# Shaping a minibinder for a hemerythrin domain protein

The target is a hemerythrin domain-containing protein from Nonomuraea spiralis, possibly a single domain of it. The site spans several helices and the loop near its C-terminus, mixing hydrophobic and acidic side chains.

Target: MRDLRTHCLTFCSALTTHHTGEDDTAFPVLAAEFPDLRPVLEELRRDHVQVAALMRSLETLLSDDSPPDRDVRTELDTLSALLESHFTYEEKRIATALDSLPPSTWTTPTFLNP

Starting binder, 72 residues: MEEEIKIKKIKLKDGDYLYRVLIFEDGNYLFMLIIYGDPSEESIKLVAEYAKLFLEFKKIMKKELKKLKKKK

The predicted pose of the binder on its target:
């Protein structure tokens, strides 16, 4: 439980930074480049709001000394399902648009496999 | 268990870039991050750090879910 709380706090900070960058910068750039993606990008932005709300709810729940096991299980199940659905949808819809560009700048760094 | 990160740099019409950071575990897609910005050495290190955090959190969530389901 303490390990879950620590990782939740760290991940929430990183995820918020990433989603804010997408909402404020990457997605507007994509919308300008690919106007047909605007409905997809708005749906993804709504997902970001839901993810942020679930992350905040989980943080609050884990700040309790003895959070009920059922509540923790429900929050983790909900968050896991939403993240999987969101990332799968994002990859499928965004990848189609990006793959229409010339593949001129591919990078495959191994910085997580030293 | 094997984690893999692939980074695709995509040059936009106006000369700016997008980064697609794809994370795989044992050959299976997990998630993608989209980053807008210049591909500096510092930016690449930051992306790598974020990818590690995402992988660690997903592993911890899976572990805790297993514990909670076994309590039945």
């Amino acid at each position: 439980m303490r390990d879950l709380r620590t990782h939740c706090l760290t991940f929430c900070s990183a995820l918020t930074t990433h989603h804010t960058g997408e909402d404020d910068t990457a997605f507007p750039v994509l919308a300008a480049e690919f106007p047909d993606l605007r409905p997809v990008l708005e749906e993804l932005r709504r997902d970001h709001v839901q993810v942020a709300a679930l992350m905040r709810s989980l943080e609050t729940l884990l700040s309790d000394d003895s959070p009920p096991d059922r509540d923790v299980r429900t929050e983790l199940d909900t968050l896991s399902a939403l993240l999987e659905s969101h990332f799968t949808y994002e990859e499928k819809r965004i990848a189609t648009a990006l793959d229409s560009l010339p593949p001129s700048t591919w990078t495959t760094p191994t910085f997580l496999n030293p | 268990m094997e984690e893999e990160i692939k980074i695709k740099k995509i040059k936009l019409k106006d000369g700016d870039y997008l980064y697609r950071v794809l994370i795989f575990e044992d050959g299976n897609y997990l998630f993608m991050l989209i980053i807008y910005g210049d591909p500096s050495e510092e930016s690449i290190k930051l992306v790598a750090e974020y990818a590690k955090l995402f992988l660690e959190f997903k592993k911890i969530m899976k572990k805790e879910l297993k514990k909670l389901k076994k309590k039945k």

All structures and binding outcomes here are computed, not measured. Each trial mutates the incumbent, the best binder so far.

## Trial 1

Binder R20 pairs with target D99, F54 touches target F11, K69 grazes the target, and K71 pairs with target D69. Is a variant carrying R20K, F54T, K69E and K71R a better or worse binder than the incumbent?

Prediction: Neither; it is about the same, and the incumbent stays. Both salt bridges survive, probably because positions 20 and 71 remain positive, and T54 still reaches target F11.

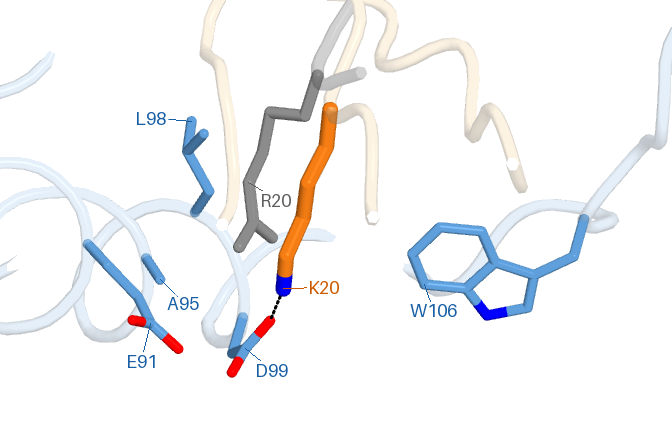
R20K near target A95, L98, D99 and W106, with the old side chain gray, the new one orange and target residues blue. In every panel, a dashed line is a polar contact in that particular model; some don't hold up in repeat predictions, and the text doesn't count them.

## Trial 2

Binder L65 rests against target R73 and L76, while K72 has no lasting contact. Might L65F with K72I bind more poorly?

Prediction: Yes, poorer binding is expected. F65 only brushes target D77, and I72 finds no partner. The ring may not fit where leucine does.

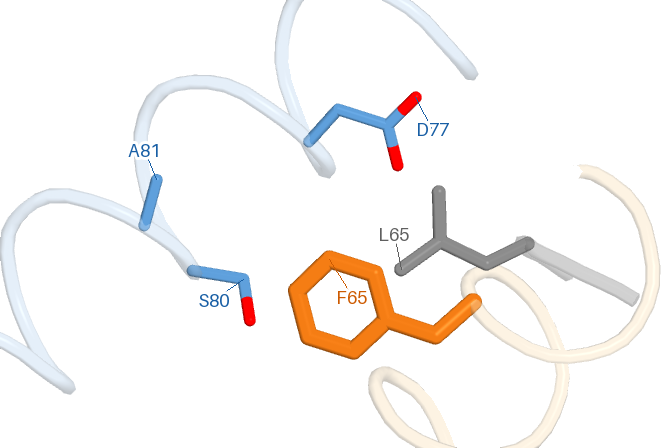
L65F near target D77, S80 and A81, with the old binder overlaid on the new pose.

## Trial 3

Binder F57 lies among target H7, C8, F11, M55 and L79, further along the helix from L65. How do F57Y and L65N affect the favourability of binding?

Prediction: It goes down, and the model cannot place the binder reliably. Both mutations add polar groups at hydrophobic contacts, but the cause remains uncertain.

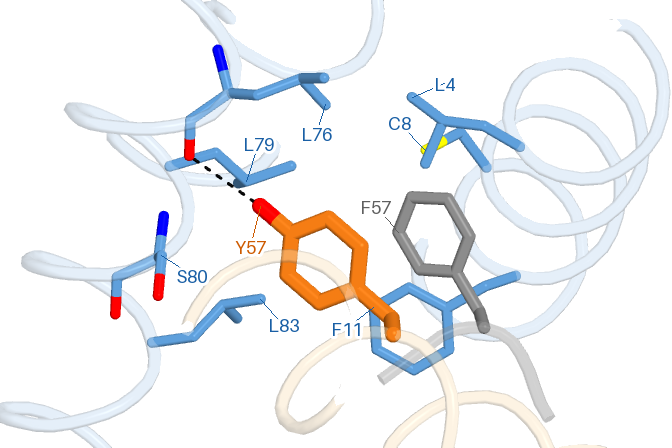
F57Y near target C8, F11 and L79.

## Trial 4

Binder Y36 touches target T25, A26 and V29, while F57, I60 and E64 line the target's first helix. Does combining Y36F, F57L, I60F and E64P help or hurt?

Prediction: It hurts, leaving no trustworthy pose. Proline may disrupt the binder's helix, though any of the four could contribute.

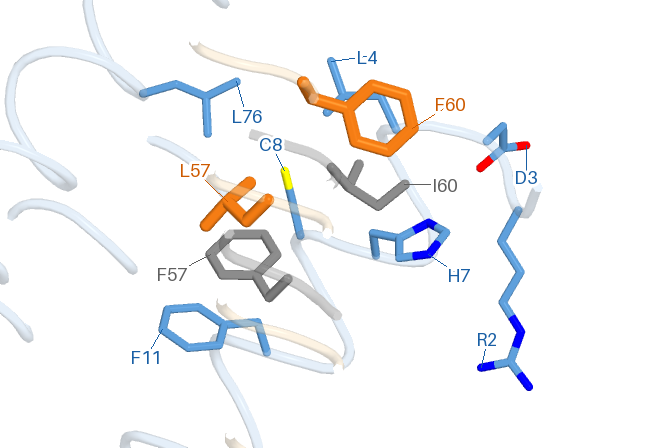
F57L and I60F near target L4, H7 and F11.

## Trial 5

Binder K13 touches target E33, and I60 meets target D3, L4 and H7. Should K13E with I60M weaken binding?

Prediction: No; binding should be similar, and the incumbent stays. M60 keeps the same partners. E13 brings like charges together, apparently tolerably, perhaps because its loop can adjust.

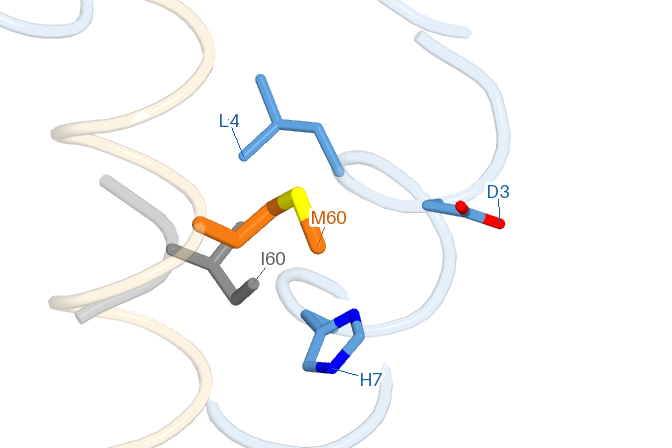
I60M near target D3, L4 and H7.

## Trial 6

Binder K9 skims the target's loop and K45 has no lasting contact. Y29 hydrogen-bonds to target F87's backbone, and I34 touches target A26 and I94. What do K9I, Y29F, I34L and K45R do to the favourability of binding?

Prediction: It goes up, and all four carry forward. I9 makes a backbone hydrogen bond to target S104, F29 meets target F87, and R45 reaches target F111. L34 retains the backbone bond to target E22. The added loop contacts may help, but no mutation is isolated.

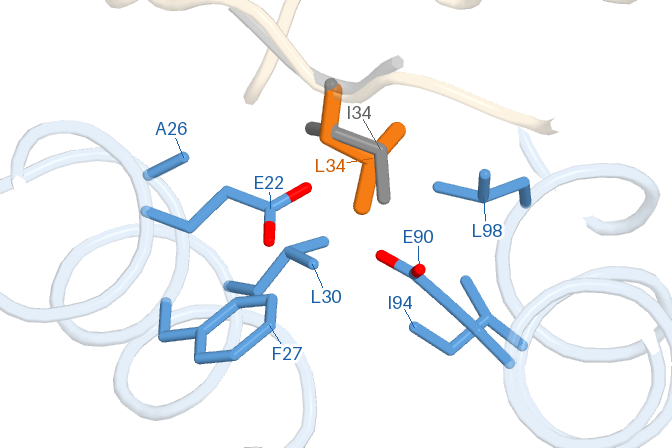
I34L near target E22, A26 and I94.

## Trial 7

Binder L33 sits against target H18 and F87. If I order the L33K variant, should I expect better or worse binding?

Prediction: Worse. Lysine hydrogen-bonds to target H18 but leaves F87, and binder L34 and Y50 lose their hydrogen bonds to the target. A charge seems poorly suited between these rings.

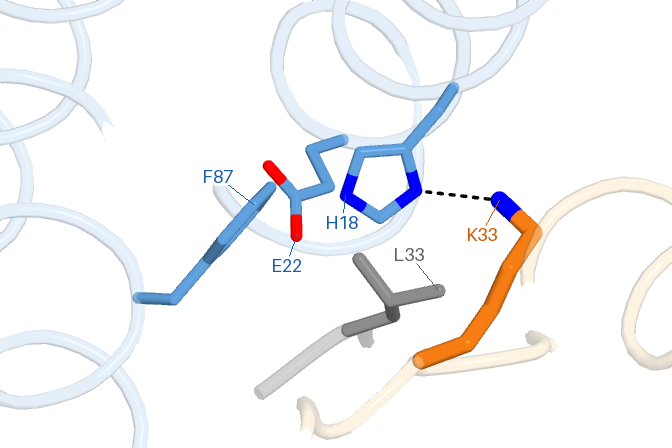
L33K near target H18, E22 and F87.

## Trial 8

Binder F29 contacts target F87 and E91. Might F29V bind more poorly?

Prediction: No; similar binding is expected, so F29 stays. Valine keeps only the contact with target E91, suggesting that the ring is dispensable.

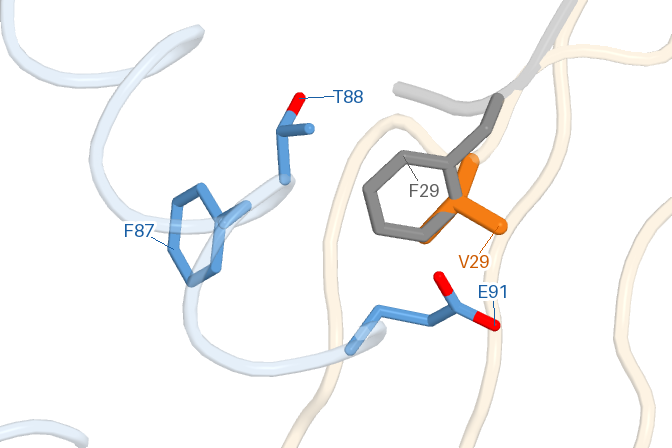
F29V near target F87, T88 and E91.

## Trial 9

Binder L12 leans on target V29 and E33. How does L12K affect the favourability of binding?

Prediction: It goes down. Despite the nearby acid, lysine finds no lasting partner, and binder K13 loses its hold on target E33. Hydrophobic packing probably secures this stretch.

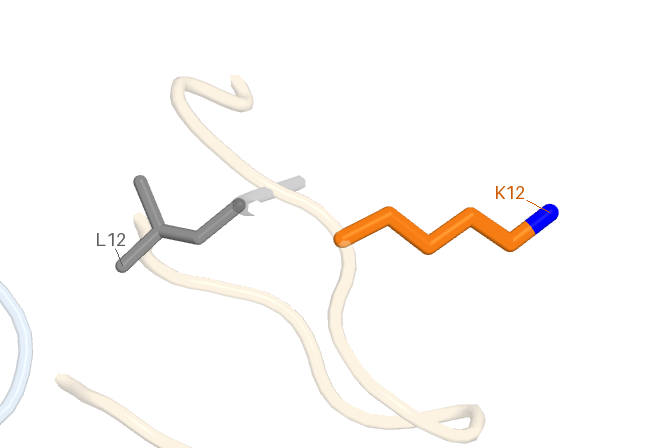
L12K with the old binder overlaid on the new pose and no target residue near enough to draw.

## Trial 10

Binder L22 touches target W106, and F31 touches target F87. Does L22R with F31I bind better or worse than the incumbent?

Prediction: Better, and both mutations are kept. R22 forms a salt bridge with target E91, while I31 still meets target F87. The charge pair and the smaller side chain could each contribute.

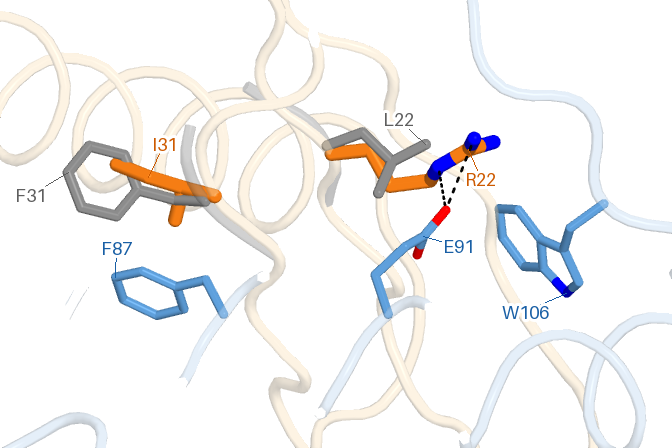
L22R and F31I near target F87, E91 and W106.

## Trial 11

Binder K58, on the helix, has no lasting target contact. Is K58F likely to weaken binding?

Prediction: No; it should bind better, and becomes the incumbent. The ring settles against target L83 and F87. This lone mutation probably helps by covering hydrophobic surface that lysine leaves unused.

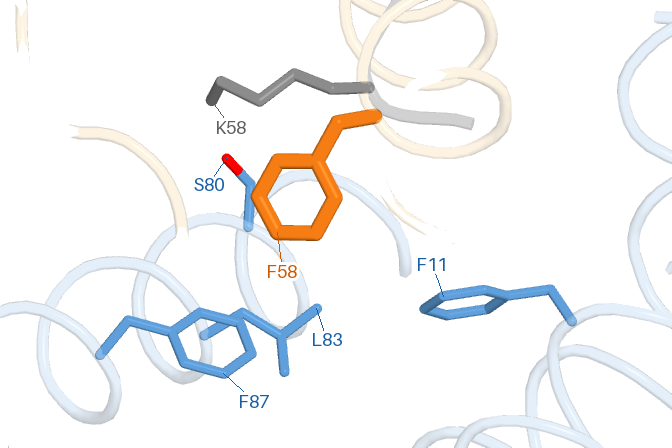
K58F near target F11, L83 and F87.

## Trial 12

Binder L12 touches target V29 and E33, and F57 now meets target L4 and F11. What do L12M and F57D do to the favourability of binding?

Prediction: It goes up, and both carry forward. M12 keeps its partners and adds target L101, plausibly through its longer reach. D57 still touches target F11, but the contacts do not explain why an acid is accepted there.

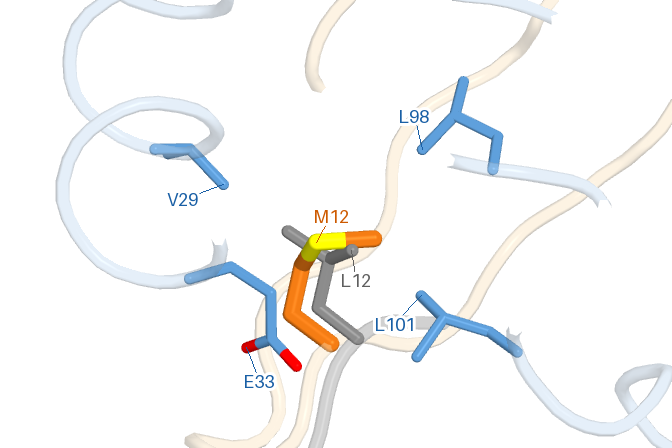
L12M near target V29, E33 and L101.

## Trial 13

Binder I31 contacts target F87, and L65 contacts target R73, L76 and D77. Would I31F with L65K make a better or worse binder?

Prediction: Far worse. K65 forms a salt bridge with target D77 but leaves R73, and binder E3 loses its bonds to target N113. F31 still touches target F87, though it might crowd the ring now at binder position 58.

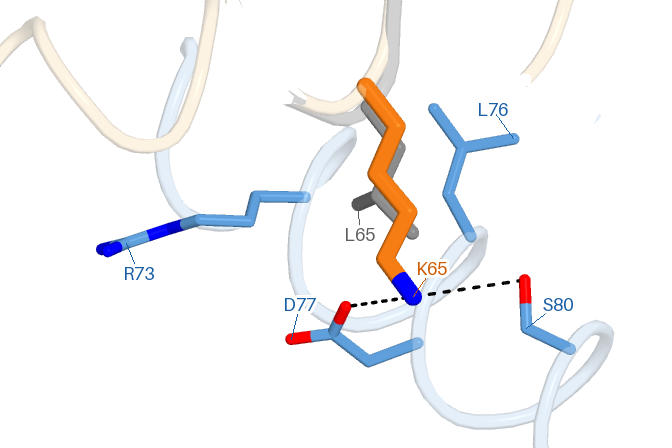
L65K near target R73, L76, D77 and S80.

## Trial 14

Binder E2 just brushes target L112, and L65 has the same three partners. Might E2L with L65K bind more poorly?

Prediction: Yes, poorer binding is expected. L2 makes little contact. K65 pairs with target D77 while binder K69 loses that pairing, so one salt bridge may merely replace another. The milder loss hints that I31F adds to the damage in trial 13.

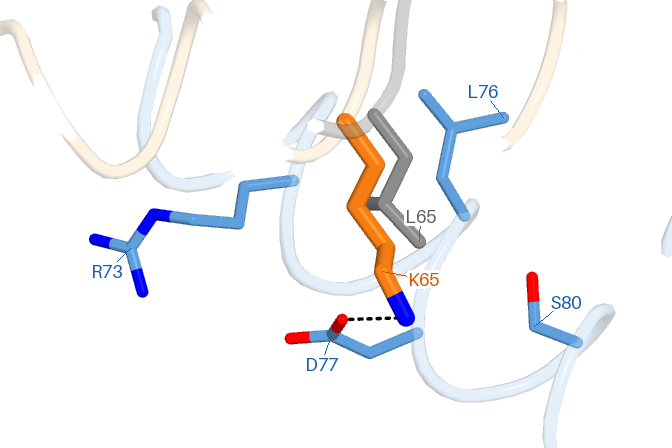
L65K beside target R73, L76, D77 and S80.

## Trial 15

Binder K13 touches target E33 and bonds to it through the backbone, while I60 meets target H7. How do K13S and I60V affect the favourability of binding?

Prediction: It goes up, and both are kept. Serine adds a second hydrogen bond to target E33, and valine still touches target H7. The extra bond may help, but the mutations are not separated.

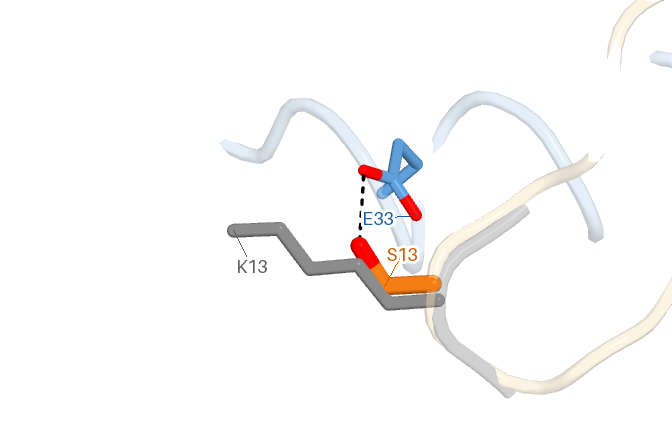
K13S beside target E33.

## Trial 16

Binder M32 spans target E90, E91, I94 and A95, and D57 touches target F11. E64 hydrogen-bonds to target H7, and K69 pairs with target D77. Does combining M32N, D57W, E64L and K69H help or hurt?

Prediction: It hurts greatly. N32 bonds to target E90 but leaves I94 and A95, L64 loses target H7, and H69 trades the salt bridge for a hydrogen bond. These losses may outweigh W57's added contacts with target T10 and A14.

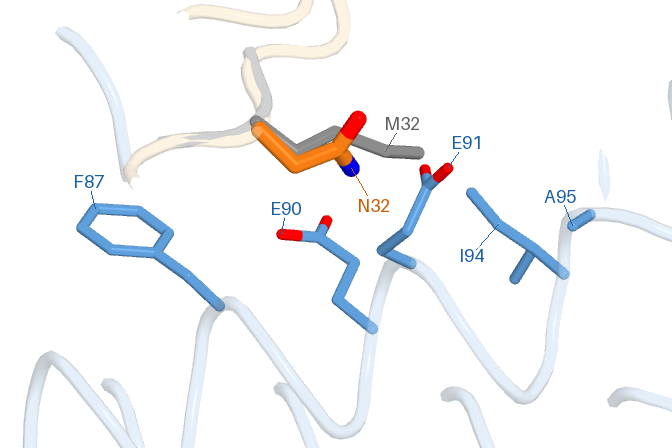
M32N near target E90, E91, I94 and A95.

## Trial 17

Binder E3 now only grazes target N113, and K11 skims target L101 and S104. Should E3D with K11F weaken binding?

Prediction: Yes, much poorer binding is expected. D3 has no lasting contact. The new phenylalanine engages target T105 and T107, but binder E4, I9 and I10 lose target L112, W106 and L101 respectively. The strand may sit less comfortably against the loop.

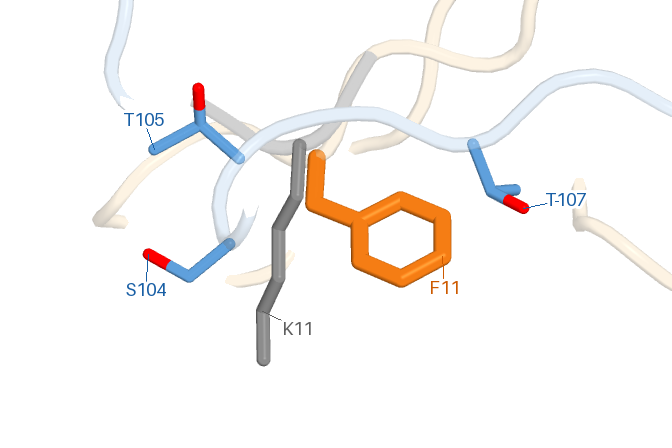
K11F near target S104, T105 and T107.

## What does this target want?

The best design comes from trial 15 and is predicted to bind far better than the start, with a confidently modelled interface. It carries K9I, L12M, K13S, L22R, Y29F, F31I, I34L, K45R, F57D, K58F and I60V.

Final binder: MEEEIKIKIIKMSDGDYLYRVRIFEDGNFLIMLLIYGDPSEESIRLVAEYAKLFLEDFKVMKKELKKLKKKK

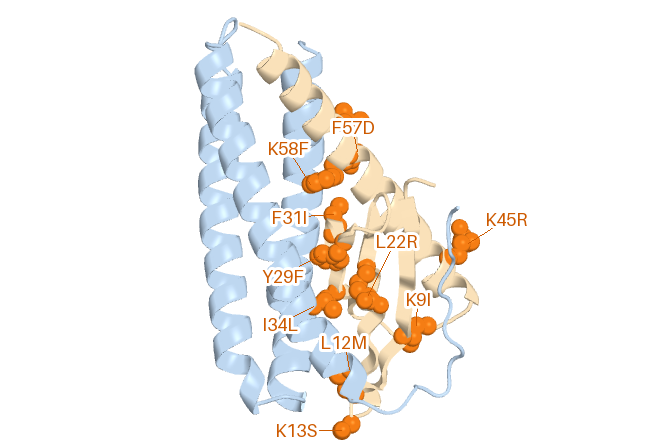
The final complex, with the target pale blue, the binder pale orange and side chains that differ from the start as orange spheres.

The predictions favor hydrophobic coverage from both strands and helix. On the binder's strands, that means leucine or methionine at 12 by target V29, and leucine at 33 against target H18. Evidence from combined mutations also supports isoleucine at 31 by target F87 and methionine at 32 over target I94. On the helix, phenylalanine at 58 is the one gain tested alone. It finishes beside target F11, as does binder F54. Leucine at 65 covers target L76, and every variant replacing it is predicted to be worse, though each carries other mutations.

Around these contacts, the favored design answers the target's acids. Binder K8 and R20 pair with target D99, R22 with target E91, K69 with target D77 and K71 with target D69, while binder S13 hydrogen-bonds to target E33. Binder positions 29 and 60 accept more than one hydrophobic side chain.

The predictions argue against lysine at binder positions 12 and 33, and less directly against lysine at 65 and proline within the helix. A new polar bond seems a poor trade when it costs existing packing.